Engineer: The target is the PduH protein from Streptococcus. Its site combines helices, strands and loops, with both hydrophobic patches and exposed backbone.

Target sequence: MPMFYQATKPVILIYKLGKVPEDKLTQLELGMEEEGIPFLKETIELSSESIVSLAHQAAQTSPLSVGLAINEREIVLHYRNLQTEQFFYRLSDYPNQSNRSLRILGTNAAKLVKGTPLIQDSALETSF

Starting minibinder: DELEELYQELLQIEDDQEYAAKFDEFAFIFWEEADNAEEITDELERKFNMLMELFEEYKKHNDNLIKEIIKEKFGN

Modelled complex:
């Protein structure tokens, strides 16, 4: 595959920071897979940025304008053309949240790509 | 040729959801073709330029869909 085409492949971008529970990450990914939207994970070694800012950077870098950032405690879903503080969803303390909430968050990431109605879940916090 | 037909269709689509859905179809076909290419030809490069043009328009359509989601779901 030509290398210059890889930079524009339409994927949701996920920035990973620190040690992330793989079982929870898998549930998030299944939400996007079930909706048929591809994603790419990138590990961030060190950052002084907030998890919200990193999610926004992922969205700004993502060709699909949708990004997530995940660390040991939180997952944030963001969209490119918003203010940094206007994250769509935050799932706090996700290692202790149900797998259903993780799955729904991934599904909602895909729904932002499609521009279709989001699924409600009480564990998902919004900035709106 | 399929990409050229989709490109012409996309140029005529004004509806945000219709554009986004048809763009997904275009992008999928392009990346399959690019993934199977042994070399970068002038034809593949031309199709990539089509993709980039459509992608800029796609962003505008999707921004509109997201604005409606925010308005309908979360209010003003």
């Amino acid at each position: 595959m030509p290398m210059f085409y890889q930079a524009t492949k339409p994927v949701i971008l996920i920035y990973k920071l620190g040690k992330v529970p793989e079982d929870k990450l898998t549930q998030l990914e299944l939400g996007m897979e079930e909706e048929g939207i591809p994603f790419l994970k990138e590990t961030i070694e060190l950052s002084s940025e907030s998890i919200v800012s990193l999610a926004h950077q992922a969205a700004q870098t993502s060709p699909l304008s949708v990004g997530l950032a995940i660390n040991e405690r939180e997952i944030v879903l963001h969209y490119r053309n918003l203010q940094t503080e206007q994250f769509f969803y935050r799932l706090s303390d996700y290692p202790n949240q149900s797998n259903r909430s993780l799955r729904i968050l991934g599904t909602n990431a895909a729904k932002l790509v499609k521009g279709t109605p989001l699924i409600q879940d009480s564990a998902l916090e919004t900035s709106f | 040729d399929e990409l050229e037909e989709l490109y012409q269709e996309l140029l005529q689509i004004e509806d945000d959801q219709e554009y986004a859905a048809k763009f997904d179809e275009f992008a999928f076909i392009f990346w399959e073709e690019a993934d199977n290419a042994e070399e970068i030809t002038d034809e593949l490069e031309r199709k990539f330029n089509m993709l980039m043009e459509l992608f800029e328009e796609y962003k505008k359509h999707n921004d509109n869909l997201i604005k409606e989601i925010i308005k309908e779901k979360f209010g003003n």

Analyst: Every structure here is computed, and each binding outcome is inferred from those structures rather than measured.

Engineer: The start is our first reference. Binder L51, in helix 3, has no stable target contact. Does L51Y outperform the reference?

Analyst: Yes, it is predicted to bind far better and becomes the reference. The tyrosine hydrogen-bonds to the backbone of target T8, probably because it adds reach and a hydroxyl.

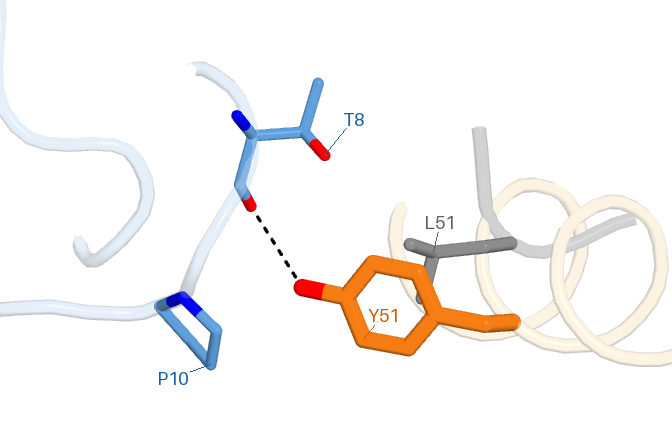
L51Y near target T8 and P10, with the old side chain gray, the new one orange and target residues blue. The close-ups each come from a single predicted structure, whose polar contacts are dashed; some don't hold up in repeat predictions, and the text doesn't count them.

Engineer: In helix 3, E45 grazes target Y5, I70 rests on target F88 and F128, and K73 meets target Q120. Tell me whether E45D, I70R and K73E together affect binding.

Analyst: They don't appear to in the predictions, so the reference stays. D45 hydrogen-bonds to target Y5, R70 adds target L82, and E73 shifts to target P117 and the L118 backbone. These contacts bring no net benefit.

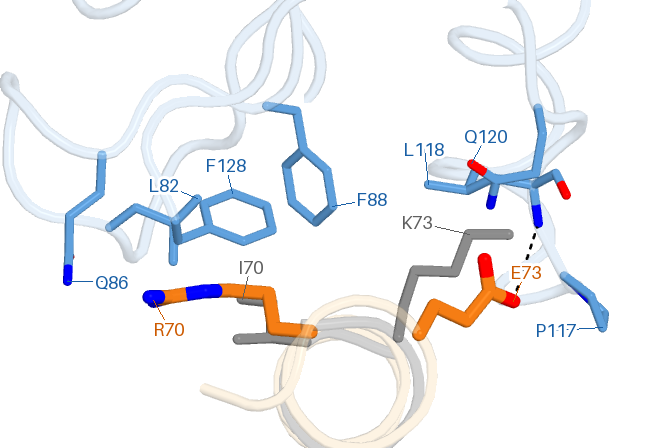
I70R and K73E near target F88, P117, L118 and F128.

Engineer: Binder I66 nestles against target Y79, F88 and L112. Does I66F leave binding better or worse?

Analyst: Worse, as modelled. The ring adds target L82, but binder Y58 and N62 lose their hydrogen bonds to the target backbone. Extra bulk may displace these neighbours.

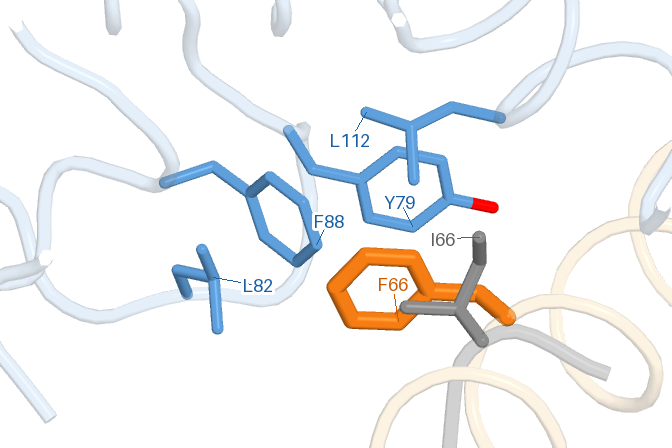
I66F among target Y79, L82, F88 and L112.

Engineer: D35, in helix 2, hydrogen-bonds to target Q6 and forms a salt bridge with target K9. Does D35A help or hurt, combined with E45Q beside target Y5 and I66G in that hydrophobic patch?

Analyst: It hurts predicted binding greatly, and no reliable pose emerges. Glycine removes packing and tends to destabilize helices, while alanine cannot pair charges, but the causes aren't separable.

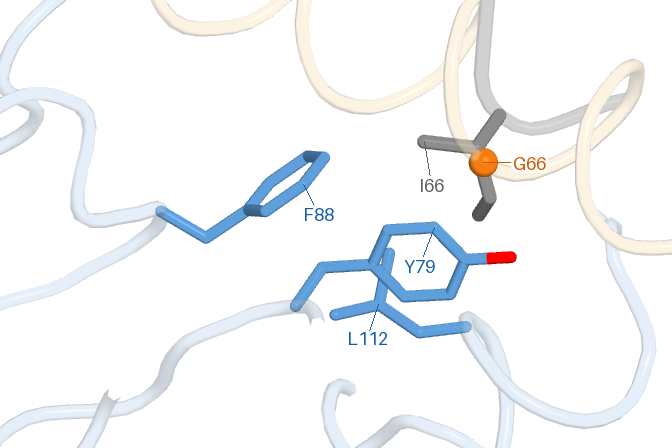
I66G overlaid on the reference pose, near target Y79, F88 and L112.

Engineer: Does D35K alone, reversing the charge that faces target K9, outperform the reference?

Analyst: No, it is predicted to underperform. The lysine finds no lasting partner, suggesting that the acid's pairing with target Q6 and K9 is useful.

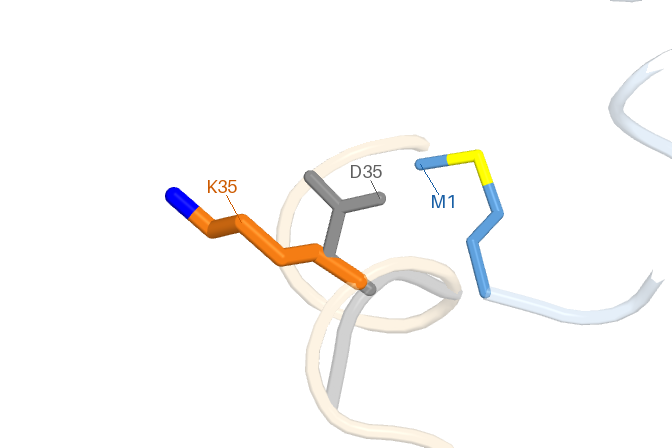
D35K near target M1, with the old binder overlaid on the new pose.

Engineer: Binder F48 lies against target F4 and Y5, Y58 touches target L64 and bonds to the V113 backbone, and I70 covers target F88 and F128. Do F48W, Y58D and I70N affect binding?

Analyst: They seem to: predicted binding weakens sharply. The candidate cannot be placed with confidence. Putting small polar groups at hydrophobic contacts is a plausible cause, though the larger tryptophan could contribute.

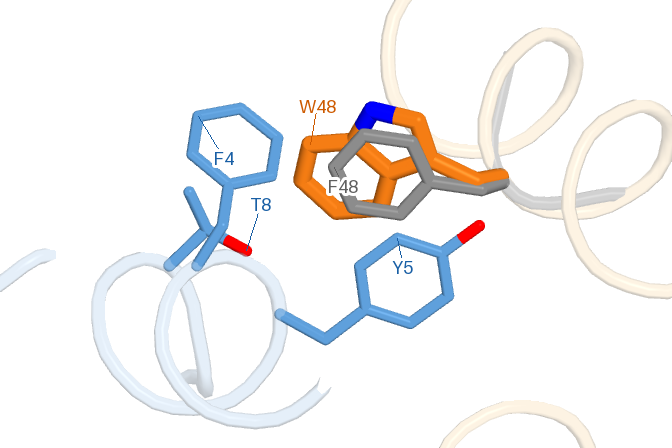
F48W overlaid on the reference pose, near target F4, Y5 and T8.

Engineer: Binder L65 sits against target G115. Is binding better or worse with L65R?

Analyst: Worse, by prediction. Arginine keeps that contact and hydrogen-bonds to the backbone of target L112 and V113, so the contacts don't explain the loss. Shielding its charge from water may be costly.

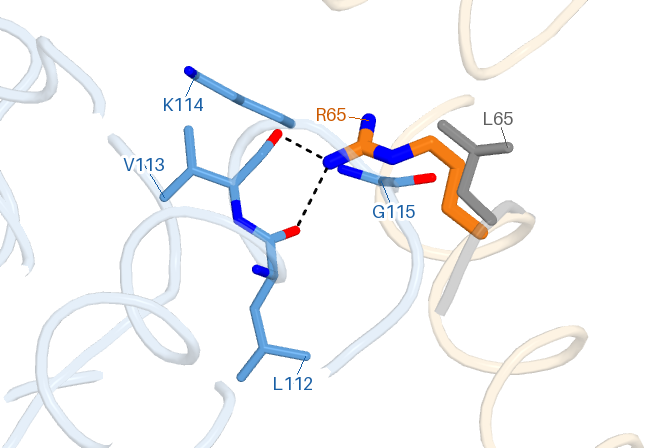
L65R beside target L112, V113, K114 and G115.

Engineer: Binder W31 spans target Y5, T8, K9 and P10, Y51 bonds to target T8, and N62 bonds to target Y79 and the L112 backbone. Do W31E, Y51M and N62K help or hurt?

Analyst: They hurt computed binding. E31 only brushes target K9, M51 has no stable contact, and binder D35 loses its salt bridge. K62 reaches target L64, Y79 and V113, apparently without compensating.

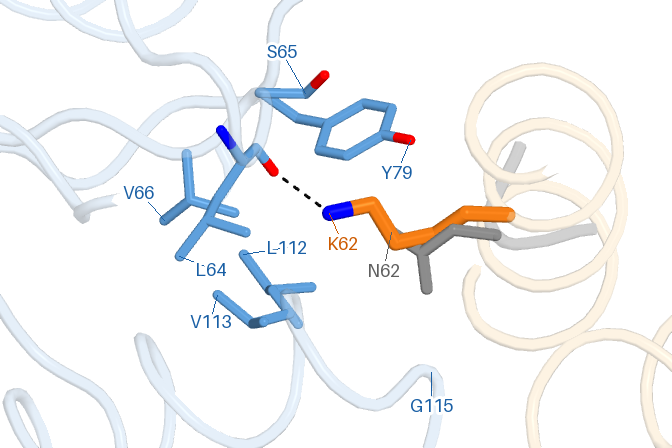
N62K near target L64, Y79, L112 and V113.

Engineer: Q17, in helix 2, hydrogen-bonds to the backbone of target K114. Does a candidate with Q17A, plus W31F and I66V at the patches around target Y5 and Y79, outperform the reference?

Analyst: No, it is expected to underperform. A17 loses the bond, V66 loses target L112, and F31 keeps the old partners while adding target M1. Smaller side chains may fill the site less well, though none is tested alone.

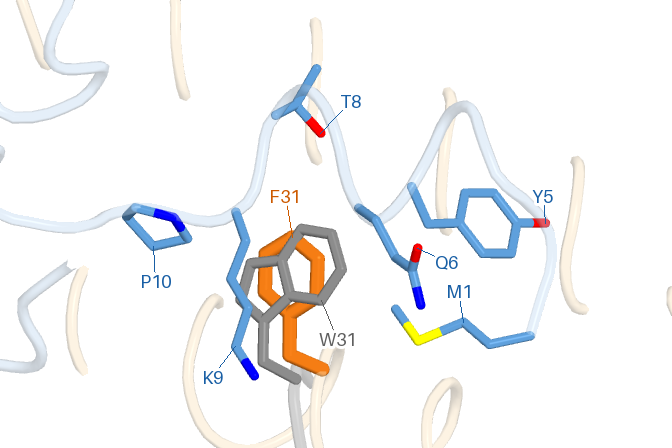
W31F near target M1, Y5, T8, K9 and P10.

Engineer: Tell me whether N62Q, lengthening the amide that bonds to target Y79 and L112, affects binding.

Analyst: It seems to: predicted binding improves, and N62Q joins L51Y in the reference. Glutamine bonds instead to the backbone of target L64, while binder D63 loses its salt bridge to target R80. Longer reach may suit this spot, but the contacts don't settle why.

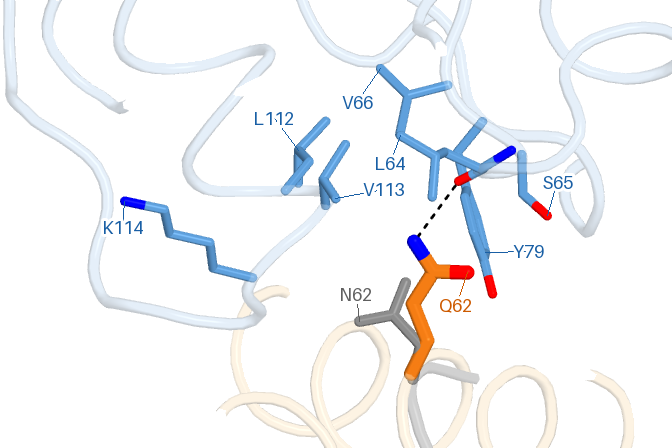
N62Q near target L64, S65, Y79 and L112.

Engineer: Binder K73 now leans on target L118. Does K73Q leave binding better or worse?

Analyst: Neither; modelled binding looks about equal, so the reference stays. Glutamine adds target P117 and a hydrogen bond to the L118 backbone, perhaps merely replacing a bond to water.

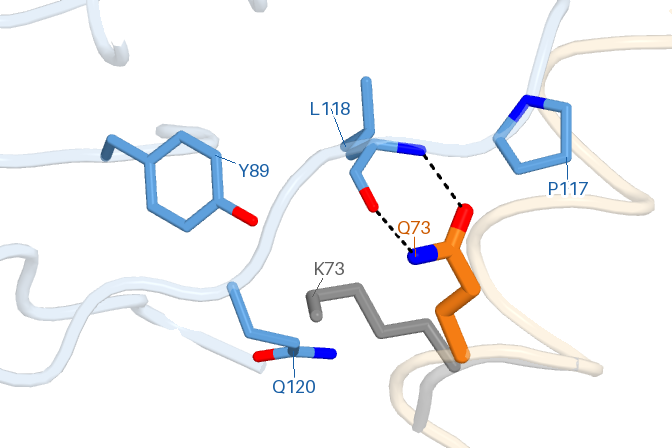
K73Q near target Y89, P117, L118 and Q120.

Engineer: Binder D63 hydrogen-bonds to target Y79 and N81. Does D63L help or hurt?

Analyst: It hurts, with a large predicted loss. Leucine hardly reaches either residue. Its side chain cannot accept hydrogen bonds, which this polar spot probably requires.

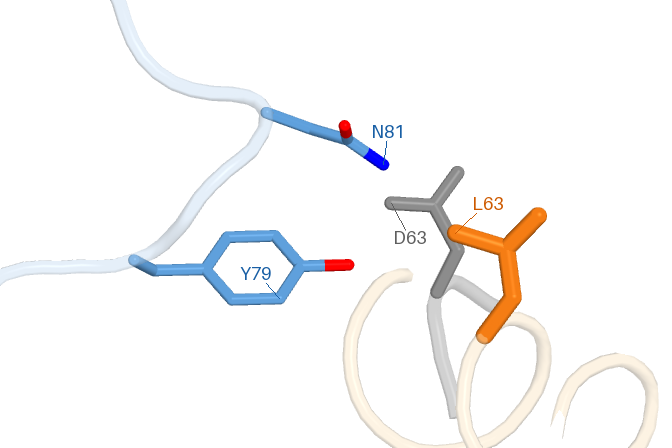
D63L beside target Y79 and N81.

Engineer: Binder Q62 bonds to the backbone of target L64, while L65 and K73 touch target G115 and L118, respectively. Does combining Q62I, L65K and K73N outperform the reference?

Analyst: No, it underperforms by a wide predicted margin. I62 touches target L64 without the bond, and N73 scarcely meets the target. K65 adds target K114 and a bond to the V113 backbone. Losing the amide at 62 and placing a charge at 65 may both cost, consistent with the single mutations there.

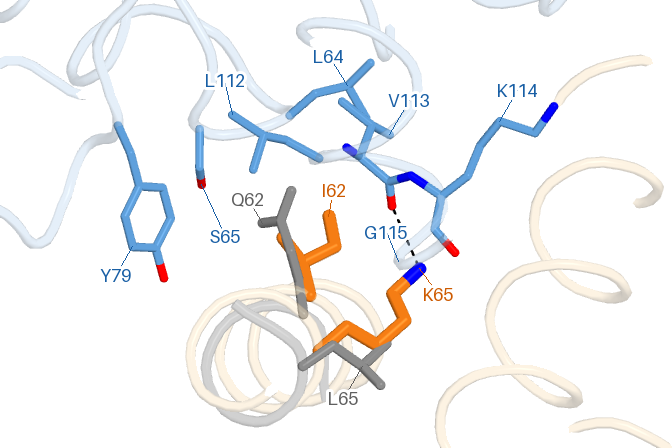
Q62I and L65K near target L64, V113, K114 and G115.

Engineer: D24, in helix 2, skims target I37, K73 touches target L118, and the binder's terminal N76 has no regular partner. Do D24L, K73Q and N76Q affect binding?

Analyst: They seem to: predicted binding improves greatly, and all three enter the reference. L24 settles against target V113 and K114, Q73 engages target P117 and L118, and Q76 reaches target F128. Binder F28 also gains target P10, I37 and P38. Since K73Q alone changes little, better hydrophobic seating of helix 2 is a plausible reason, but D24L isn't isolated.

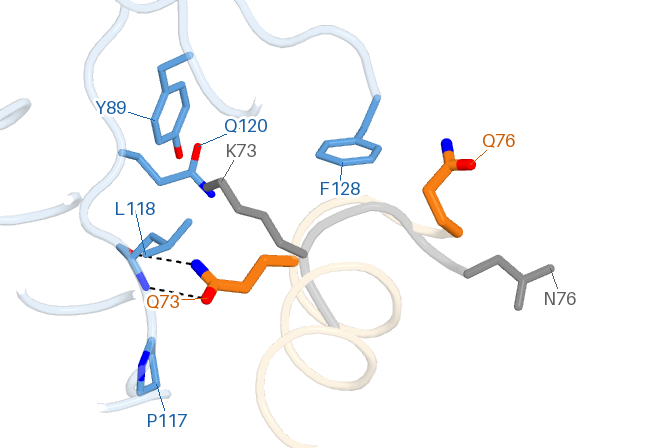
K73Q and N76Q near target P117, L118 and F128.

Engineer: M52, in helix 3, rests on target T8. Is binding better or worse with M52F?

Analyst: Neither; the predictions are about level, and methionine stays. The ring touches the same threonine, so its bulk seems to add little.

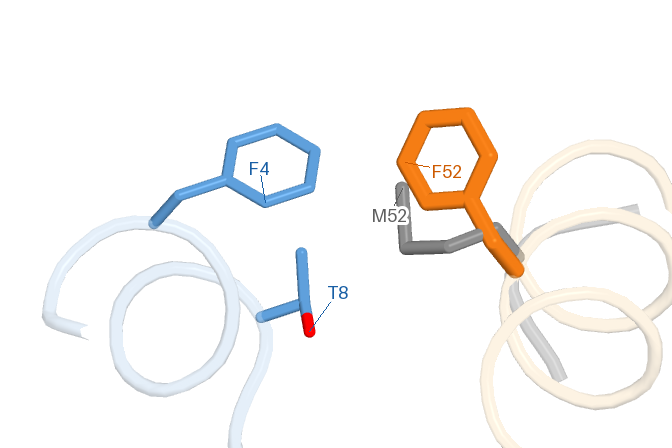
M52F near target F4 and T8.

Engineer: Binder Q17 now grazes target G115 and T116, F48 contacts target F4 and Y5, and F55 covers target P63. Do Q17R, F48Y and F55L help or hurt?

Analyst: Neither, as computed, so the reference holds. R17 bonds to the backbone of target G115, Y48 trades target F4 for a hydrogen bond to target T8, and L55 keeps target P63. Each may be tolerated, or their effects may cancel.

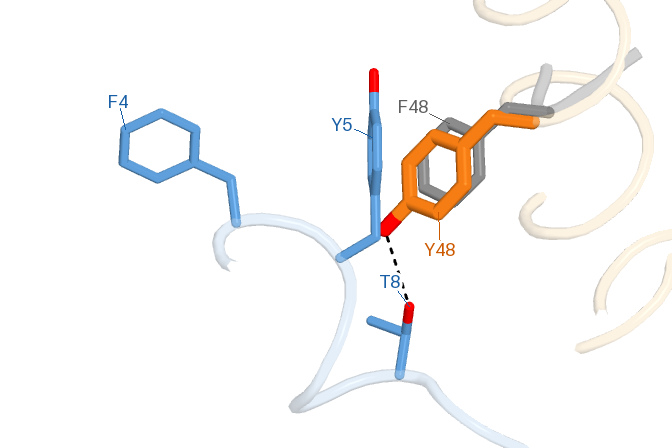
F48Y near target F4, Y5 and T8.

Engineer: Which design ranks highest overall?

Analyst: The one carrying D24L, L51Y, N62Q, K73Q and N76Q. It is predicted to bind far better than the start, with a confidently modelled interface.

Final sequence: DELEELYQELLQIEDDQEYAAKFLEFAFIFWEEADNAEEITDELERKFNMYMELFEEYKKHQDNLIKEIIKEQFGQ

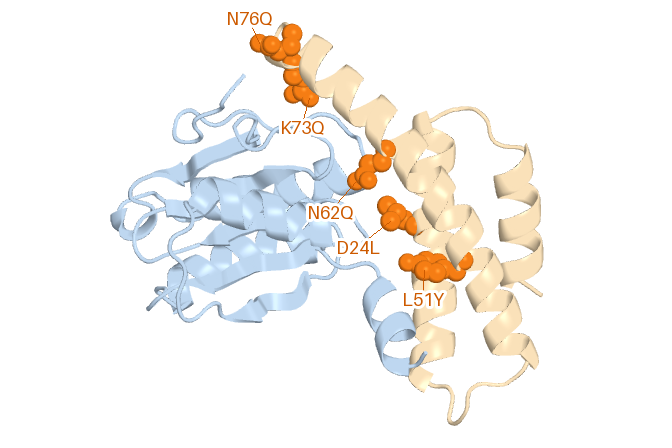
The final complex, with the target pale blue, the binder pale orange and side chains that differ from the start as orange spheres.

Engineer: What does this target want from a binder?

Analyst: The predictions favor well-placed polar groups along helix 3: tyrosine at 51 for the backbone of target T8, glutamine at 62 for the backbone of target L64, and aspartate at 63 for target Y79 and N81. Beside them, they favor leucine at 65 and a medium-sized hydrophobic residue, isoleucine, at 66.

On helix 2, they favor an acid at 35 facing target K9. Combined mutations give less direct support to leucine at 24, tryptophan at 31 and, on helix 3, tyrosine at 58. Binder positions 52 and 73 allow some variation.

They argue against positive charge at 35 or 65, leucine at 63 and an aromatic ring at 66. An added hydrogen bond alone does not ensure better predicted binding.